Side-chain swaps in an antibody Fv modelled against oxoglutarate dehydrogenase inhibitor

The target is oxoglutarate dehydrogenase inhibitor from Actinomycetota.

Target sequence: MSENSGNSGSLDPQVETTSVFRADLLKEMESSAGSDASATSADNLPAGAGLLVVKRGPNAGARFLLDQETTSAGRHPESDIFLDDVTVSRRHAEFRRTEDGGYEVVDVGSLNGTYVNREPRNSQVLTTGDEIQIGKFRLVFLASPNN

Starting Fv, numbered sequentially along each chain: VH: DVQLQESGPSLVKPSQTLSLTCSVTGDSVSEDSWSWIRKFPGNRLEYMGYVTLLGIKLYNPSLKSRISITRDTSKNQYYLDLNSVTTEDTATYYCANLAGTYWGQGTLVTVSA VL: DIVLTQSPATLSVTPGNSVSLSCRASQSVGKQLHWYQQKSHESPRLLIKAASSLQSGIPSRFSGSGSGTDFTLSINSVETEDFGMYFCQQSQGFSRTFGGGTKLEIK

Modelled complex:
């Protein structure tokens, strides 16, 4: 079971970007999405988790869970967040858990840079509502309310 | 280029509902998170509440029984409704995105009999 | 509620001198503390995000530091365009509150 049906809003088949979720989390999100779409959002996230929502680019509406100490993002097929576009470096950025239970984004040597709220950043502690741009992908961060 | 503009009445009578509109251009209301903030006479700011792009609404506890923030994606607008106003609700009201990088110019609302 | 206490309430300074503005939180907010400037008849303007991240277009004479409960906004060599109100704002969890502000005025 690998399909992200509960988390995908729409997919553009001409852009081969996929949303990848871990199997245990996918089952949790599918059960929540079936009864209340707003209830499957940041309100239902475990403590210390975060959510990235694709606002613009391929797969707008797709969601990525942040629940690990480090979550990689890039065009490399082994990236935790696989962003399949030439504007994304193979190893582009990492989302790292902070000491206070939130997340920061860290650019790990990308060609095009990583932007937070349209500012180029080597690293940035994230706050709910922040927009992260990686290549042509624009993502919005939502923190867990259960921190 | 993202721009926000508040609109609505400049004068509201006590006990009525204050209703404001924020019109957004240059971005879609559905693709960001949006807030209302007000500035009282005497230069005190109050964060009133916000709605995330997923539709989650968070309100200042001091206002939670009176406030509603809603969106209309077809008009690319979001709204503030504040019920049962008193003279203490006289303030300049601002719309802004949640990240605080875009702000409207503000609109003064006076609550007076 | 997380209360943010700003001090001093008013700070008079001669242009060219450096100043520091204090914001103290009633409980830890980690790095979730932001600084805004508001000049007369203008909307608030984000200066510093997450304690220390300077926003694009903000002069490098502005800097921020701190974490947890104690935060400082520093202005090195104050210029005449810097006079106005300064507010801290926290975003710990889903909570958002402003401090009471510091008025920076010409001495």
């Amino acid at each position: 079971m690998s399909e992200n049906s509960g988390n995908s809003g729409s997919l553009d088949p001409q852009v081969e970007t996929t949303s990848v979720f871990r199997a245990d989390l996918l089952k949790e999100m599918e059960s929540s999405a079936g009864s209340d779409a707003s209830a499957t959002s940041a309100d239902n996230l475990p403590a210390g988790a975060g959510l990235l929502v694709v606002k613009r680019g391929p797969n707008a509406g797709a969601r990525f869970l942040l629940d690990q100490e480090t979550t990689s993002a890039g065009r490399h097929p082994e990236s935790d967040i696989f962003l399949d576009d030439v504007t994304v470096s193979r190893r582009h950025a990492e989302f790292r858990r902070t000491e206070d239970g939130g997340y920061e984004v860290v650019d790990v040597g990308s060609l095009n840079g990583t932007y937070v709220n349209r500012e180029p950043r080597n690293s940035q502690v994230l706050t709910t509502g922040d927009e992260i741009q990686i290549g042509k992908f624009r993502l919005v961060f939502l923190a867990s309310p259960n921190n | 280029d993202v721009q926000l503009q508040e609109s609505g009445p400049s004068l509201v009578k006590p006990s009525q509902t204050l209703s404001l509109t924020c019109s957004v251009t240059g971005d879609s209301v559905s693709e960001d998170s949006w807030s209302w903030i007000r500035k009282f006479p005497g230069n005190r700011l109050e964060y009133m509440g916000y709605v995330t792009l997923l539709g989650i609404k968070l309100y200042n506890p001091s206002l939670k029984s009176r406030i509603s923030i809603t969106r209309d994606t077809s008009k690319n607008q979001y709204y503030l409704d504040l019920n049962s106003v008193t003279t203490e609700d006289t303030a300049t009201y601002y719309c802004a995105n949640l990240a605080g990088t875009y702000w409207g110019q503000g609109t003064l609302v006076t609550v007076s009999a | 509620d997380i209360v943010l206490t700003q001090s001093p309430a008013t700070l008079s300074v001669t242009p060219g001198n450096s100043v520091s503005l204090s914001c103290r939180a009633s409980q830890s907010v980690g790095k979730q503390l932001h600084w805004y400037q508001q000049k007369s008849h203008e909307s608030p303007r984000l200066l510093i995000k997450a304690a220390s991240s300077l926003q694009s277009g903000i002069p490098s004479r502005f800097s921020g530091s701190g974490s947890g409960t104690d935060f400082t906004l520093s202005i090195n060599s104050v210029e005449t365009e810097d006079f106005g109100m300064y507010f801290c704002q926290q975003s710990q969890g889903f909570s958002r509150t402003f401090g009471g502000g510091t008025k920076l005025e010409i001495k």

All structures and binding effects described here are computed, not measured.

Design 1. Heavy L98Q and light S56G are applied to the starting Fv, the initial reference. Heavy L98 in CDR-H3 packs against target T128 and G129, while light S56 in CDR-L2 touches target E119 and hydrogen-bonds to its backbone. With these swaps, affinity will probably decrease sharply, and the reference stays. No reliable pose emerges, so the loss cannot be assigned to either position.

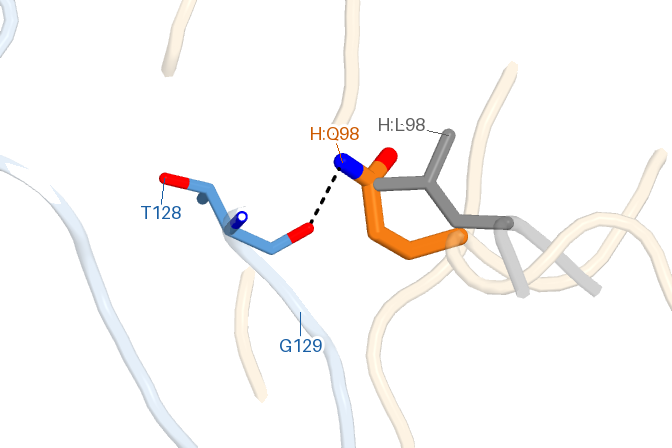
Heavy L98Q near target T128 and G129, with the old side chain gray, the new one orange and target residues blue. Dashes in these pictures mark polar contacts in a single prediction; the text follows the consensus of the predictions, so the two can differ.

Design 2. Light R96W replaces a CDR-L3 arginine that hydrogen-bonds to the backbone of target T128. Predicted binding goes up, and this becomes the reference. The tryptophan packs against T128, while light K49 loses its contacts with target Q124 and T127. A broad ring probably suits this spot better than a flexible, charged side chain that is costly to bury.

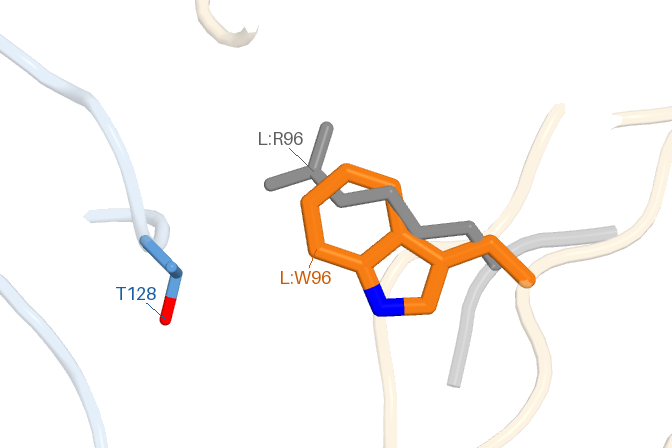
Light R96W at target T128, with the old binder laid onto the new pose.

Design 3. Heavy A99P, heavy T101Q and light Q92S alter both CDR3 loops. Heavy A99 grazes target N117, G129 and D130, heavy T101 rests on N117, and light Q92 brushes target N147. With these swaps, the modelled hold on the target tightens, and all three enter the reference. Proline packs on G129, glutamine keeps the N117 contact, and serine has no lasting partner. Proline may stiffen the loop, but the three effects are not separated here.

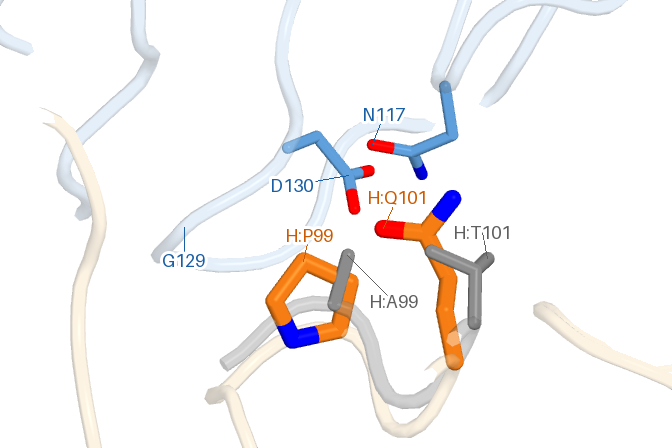
Heavy A99P and T101Q beside target N117, G129 and D130.

Design 4. Light K49M removes a framework salt bridge to target D130, and light G93N replaces a CDR-L3 glycine that just reaches target P145. Following these swaps, the complex shows severely impaired predicted binding, and neither is kept. There is no dependable pose to explain this. Asparagine may strain the loop, or methionine may sit poorly among polar neighbors.

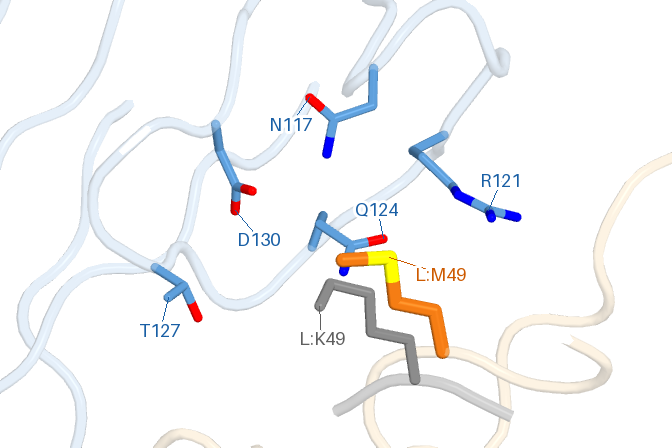
Light K49M with target N117, R121, Q124, T127 and D130.

Design 5. The swaps are heavy K57Y, heavy Q101S and light S91Q. Heavy K57 in CDR-H2 skims target T40, S41 and A42, heavy Q101 packs on target N117, and light S91 grazes target T127. If the binder takes all three, its complex is expected to form less readily, so the reference stands. Tyrosine lies against target A39 to S41 and makes backbone hydrogen bonds to T40 and A42, while the new glutamine contributes little contact. The serine lets go of N117, heavy L54 leaves target L142, and light Q32 loses its bond to T127. These losses may outweigh the added loop contacts.

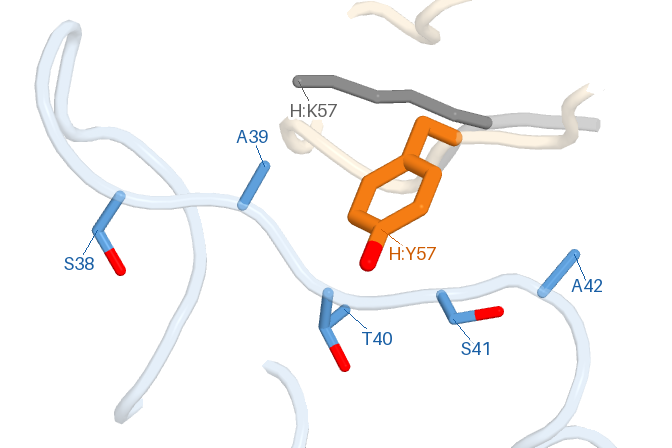
Heavy K57Y along target S38 to A42.

Design 6. Light S53T adds a methyl group to a CDR-L2 serine that hydrogen-bonds to target Q124. Predicted affinity for this variant stays about the same, and the reference is retained. Threonine keeps the bond and adds packing on Q124, while light K49 replaces light Q32 in bonding to target T127. Either small hydroxyl side chain appears adequate.

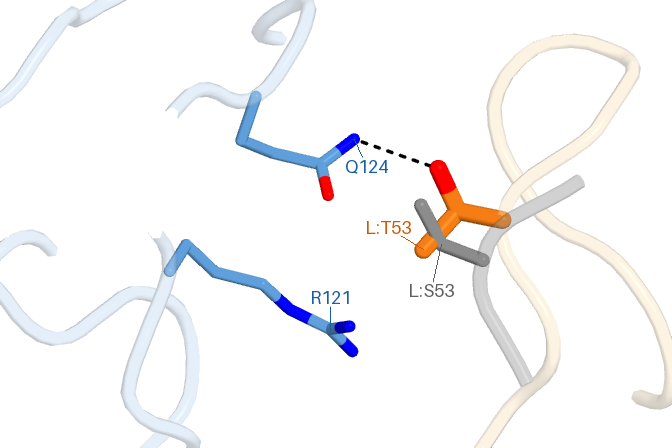
Light S53T with target R121 and Q124.

Design 7. Heavy E31D shortens a CDR-H1 residue that forms a salt bridge with target R56 and meets target K55 through packing and a backbone hydrogen bond. Heavy I56L reshapes a CDR-H2 residue lying on target T40, S41 and A42. In the event of both swaps, affinity will probably stay put, and neither is adopted. Aspartate preserves the glutamate's contacts, whereas leucine packs only on S41. The lost loop packing seems to matter little.

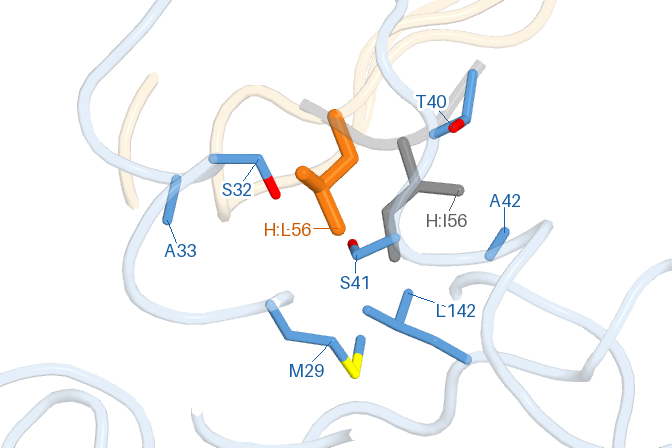
Heavy I56L near target T40, S41, A42 and L142.

Design 8. Light S92Q restores the starting glutamine in place of a serine with no stable target contact. What happens to computed binding is that it goes down, so serine stays. Glutamine only brushes target N147, while light F94 loses its packing on target N146 and heavy I56 its packing on target A42. This single reversal suggests that serine contributed to design 3, perhaps by leaving its neighbors room to settle.

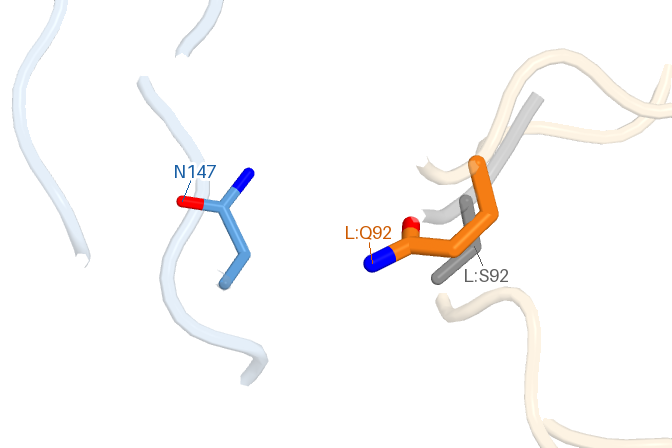
Light S92Q beside target N147.

Design 9. Heavy E31P is combined with light A50L, S91I and S92N. Heavy E31 engages target K55 and R56, light A50 grazes target Q124 and V125, light S91 grazes target T127, and light S92 has no regular partner. With these swaps, the predicted hold loosens greatly, and the reference is unchanged. The binder adopts a different pose: proline has no steady contact, leucine meets target F82, isoleucine brushes target R63, and asparagine bonds to the backbone of target G61 and R63. Added bulk or the constrained proline may disfavor the original fit.

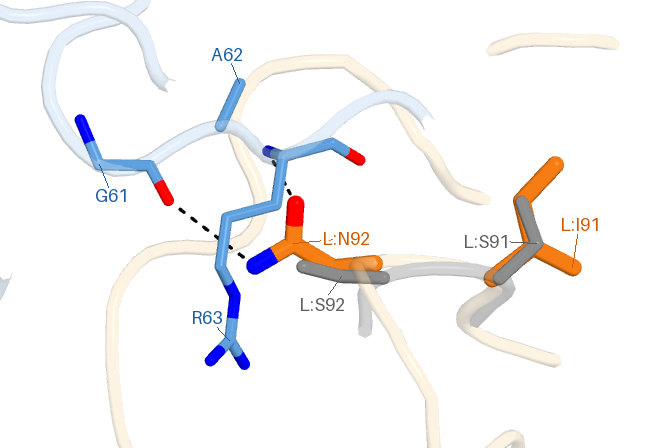
Light S92N and S91I near target G61, A62 and R63, with the old binder laid onto the new pose.

Design 10. Heavy Y50T, T52N and L58K change CDR-H2 residues that pack on target T128, L142 and P145, respectively. Light L54V changes a residue whose backbone bonds to target R121. Following these swaps, modelled binding is heavily impaired, and all are discarded. No trustworthy pose results. Making three packing residues smaller or more polar at once is a plausible cause, though none is tested alone.

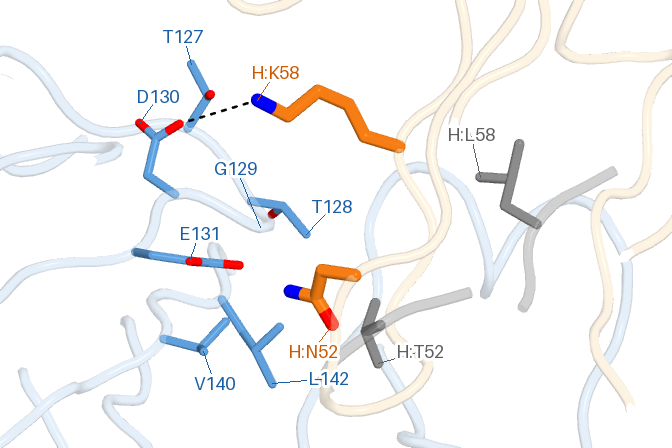
Heavy T52N and L58K near target T127 to E131, V140 and L142.

Design 11. Heavy E31D, I56F and P99A accompany light F94G. Heavy E31 engages target K55 and R56, heavy I56 lies on target T40 to A42, heavy P99 packs on target G129, and light F94 covers target D43, P145 and N146. If the binder undergoes these swaps, its complex is predicted to form about as readily, and the reference stays. The pose shifts, with aspartate keeping the salt bridge and the new phenylalanine meeting D43. Alanine makes only glancing contacts and glycine no steady ones, so the old side chains seem dispensable in this combination.

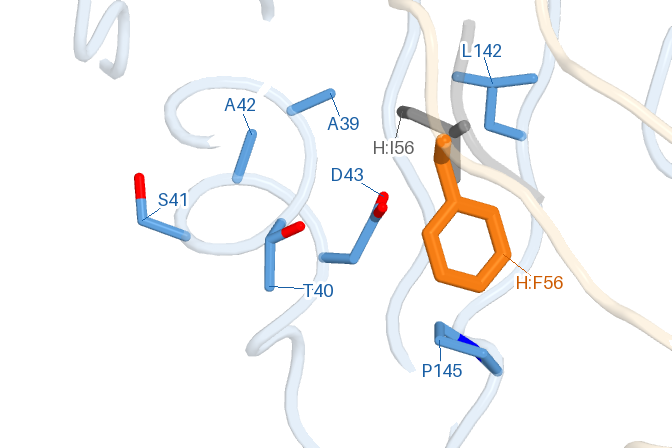
Heavy I56F with target A39 to D43, L142 and P145.

Design 12. Heavy I56W and K57T replace residues that respectively pack on and skim target T40 to A42. They come with light S53T, at the hydrogen bond to target Q124, and light F94K, at the contact with target D43, P145 and N146. Predicted affinity for this variant goes up, making it the reference. Tryptophan reaches target S41, A42, L45, L51 and L142, and heavy D32 gains a salt bridge to target K55. Light T53 keeps the Q124 bond, heavy T57 has no lasting contact, and light K94 only grazes P145 and N146. Greater hydrophobic burial could help, but no swap can be credited individually.

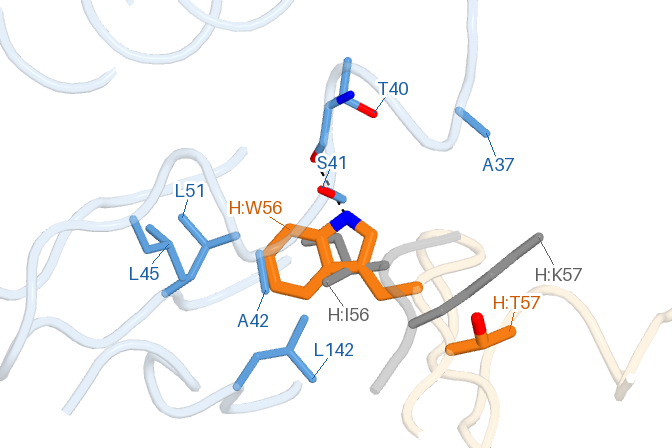
Heavy I56W and K57T near target T40 to A42, L45, L51 and L142.

Design 13. Heavy Y102K replaces a CDR-H3 tyrosine that brushes target R118, and light K49G removes the salt bridge to target D130. With this pair, affinity will probably increase, and both join the reference. Neither new residue touches the target consistently, and heavy L98 and P99 lose packing around target T128 and G129. The contacts do not explain the gain. They do suggest that the missing salt bridge alone is unlikely to account for design 4.

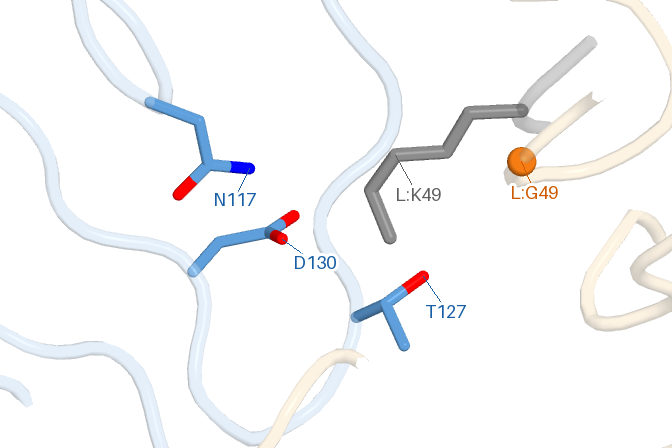
Light K49G with target N117, T127 and D130.

Design 14. Heavy W56D puts a small acidic residue in place of the ring lying on target S41, A42, L45 and L51. Computed binding stays roughly put, and tryptophan is retained. Aspartate hydrogen-bonds to the backbone of A42, which may compensate for the lost packing. This argues against tryptophan's bulk being the sole source of the gain in design 12.

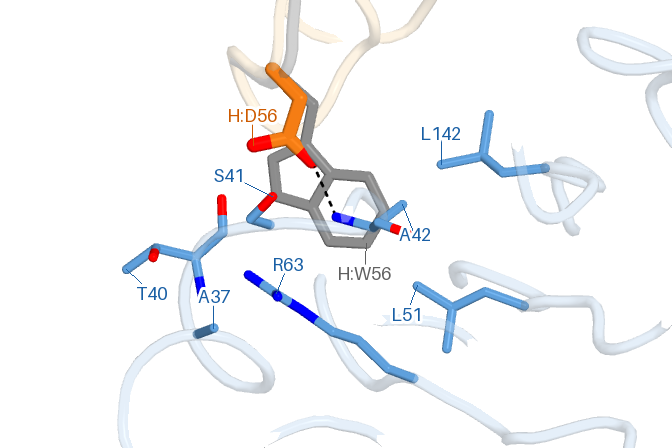
Heavy W56D near target T40 to A42, L51, R63 and L142.

Design 15. Heavy W56I and P99A restore two starting residues, alongside light K31Y in CDR-L1. Heavy W56 covers target S41, A42, L45 and L51, and heavy P99 grazes target N117 and T128 to D130. Light K31 packs on target V125 and makes a backbone hydrogen bond to target D100. With these swaps, the modelled hold loosens sharply, and the reference stands. Isoleucine meets target D43, alanine remains peripheral, and tyrosine keeps the lysine's contacts while also packing on D100. Heavy D32 loses its bridge to target K55. Because both heavy positions tolerate other changes, losing the positive charge near D100 is a suspect, but an unconfirmed one.

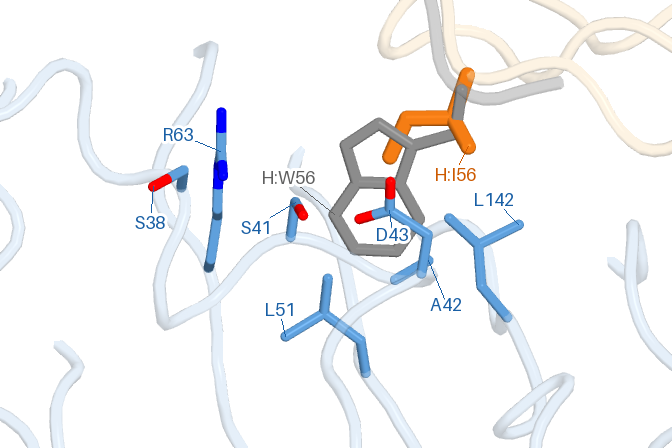
Heavy W56I near target S41 to D43, L51, R63 and L142.

Design 16. Heavy E31L removes the charge from a residue that packs on target K55 and pairs with target R56. Heavy L53V shortens a CDR-H2 residue resting on target V53, V140 and L142. Following these swaps, the complex shows essentially unchanged predicted binding, and neither is kept. Leucine packs along K55 and R56 and makes a backbone bond to K55, while the new valine retains all but the L142 contact. Nonpolar packing appears able to stand in for the salt bridge.

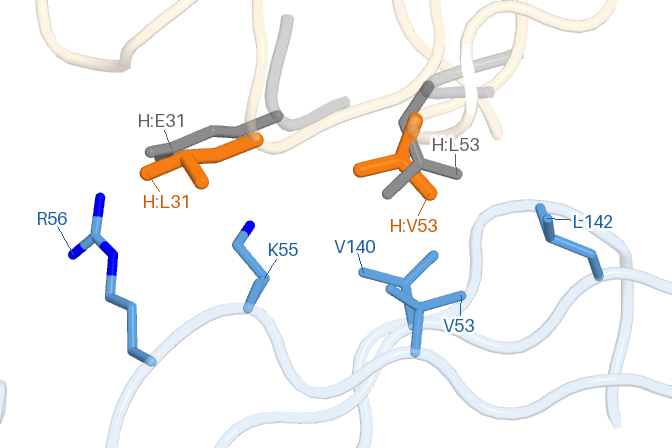
Heavy L53V and E31L with target V53, K55, R56, V140 and L142.

Design 13 is the best overall, with a confidently modelled interface and far stronger predicted binding than the start. It carries heavy I56W, K57T, A99P, T101Q and Y102K, and light K49G, S53T, Q92S, F94K and R96W.

Final sequence: VH: DVQLQESGPSLVKPSQTLSLTCSVTGDSVSEDSWSWIRKFPGNRLEYMGYVTLLGWTLYNPSLKSRISITRDTSKNQYYLDLNSVTTEDTATYYCANLPGQKWGQGTLVTVSA VL: DIVLTQSPATLSVTPGNSVSLSCRASQSVGKQLHWYQQKSHESPRLLIGAASTLQSGIPSRFSGSGSGTDFTLSINSVETEDFGMYFCQQSSGKSWTFGGGTKLEIK

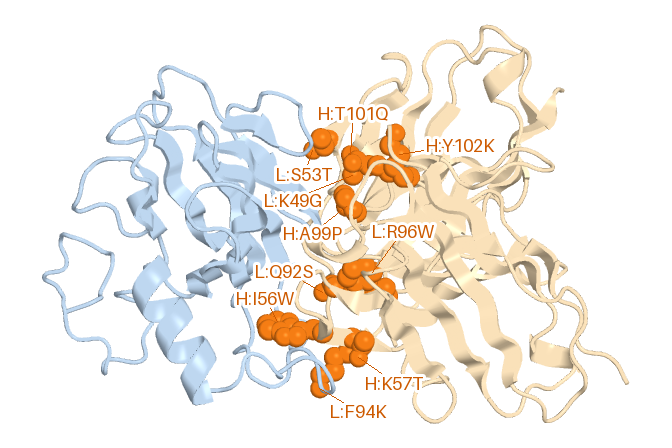
The final complex, with the target pale blue, the binder pale orange and side chains that differ from the start as orange spheres.

The predictions favor covering the target's hydrophobic strand residues V53, V140 and L142 with heavy T52 and nonpolar side chains at heavy 53 and 54. Along target Q124 to T128, they favor a small hydroxyl residue at light 53, hydrogen bonding from light Q32, and tryptophan at light 96, the one swap that improves modelled binding by itself. Serine is preferred to glutamine at light 92.

Heavy E31 and D32 complement target R56 and K55, although heavy 31 can also work through packing. Heavy 56 accepts either a large ring or an aspartate that bonds to the target's backbone, and the salt bridge to target D130 is dispensable.

The changes to avoid are known mostly from combinations. These include making the CDR-H2 packing residues polar, enlarging light 50 and 91 to 93, and pairing a polar heavy 98 with glycine at light 56. Lysine at light 31, next to target D100, is likewise the safer choice.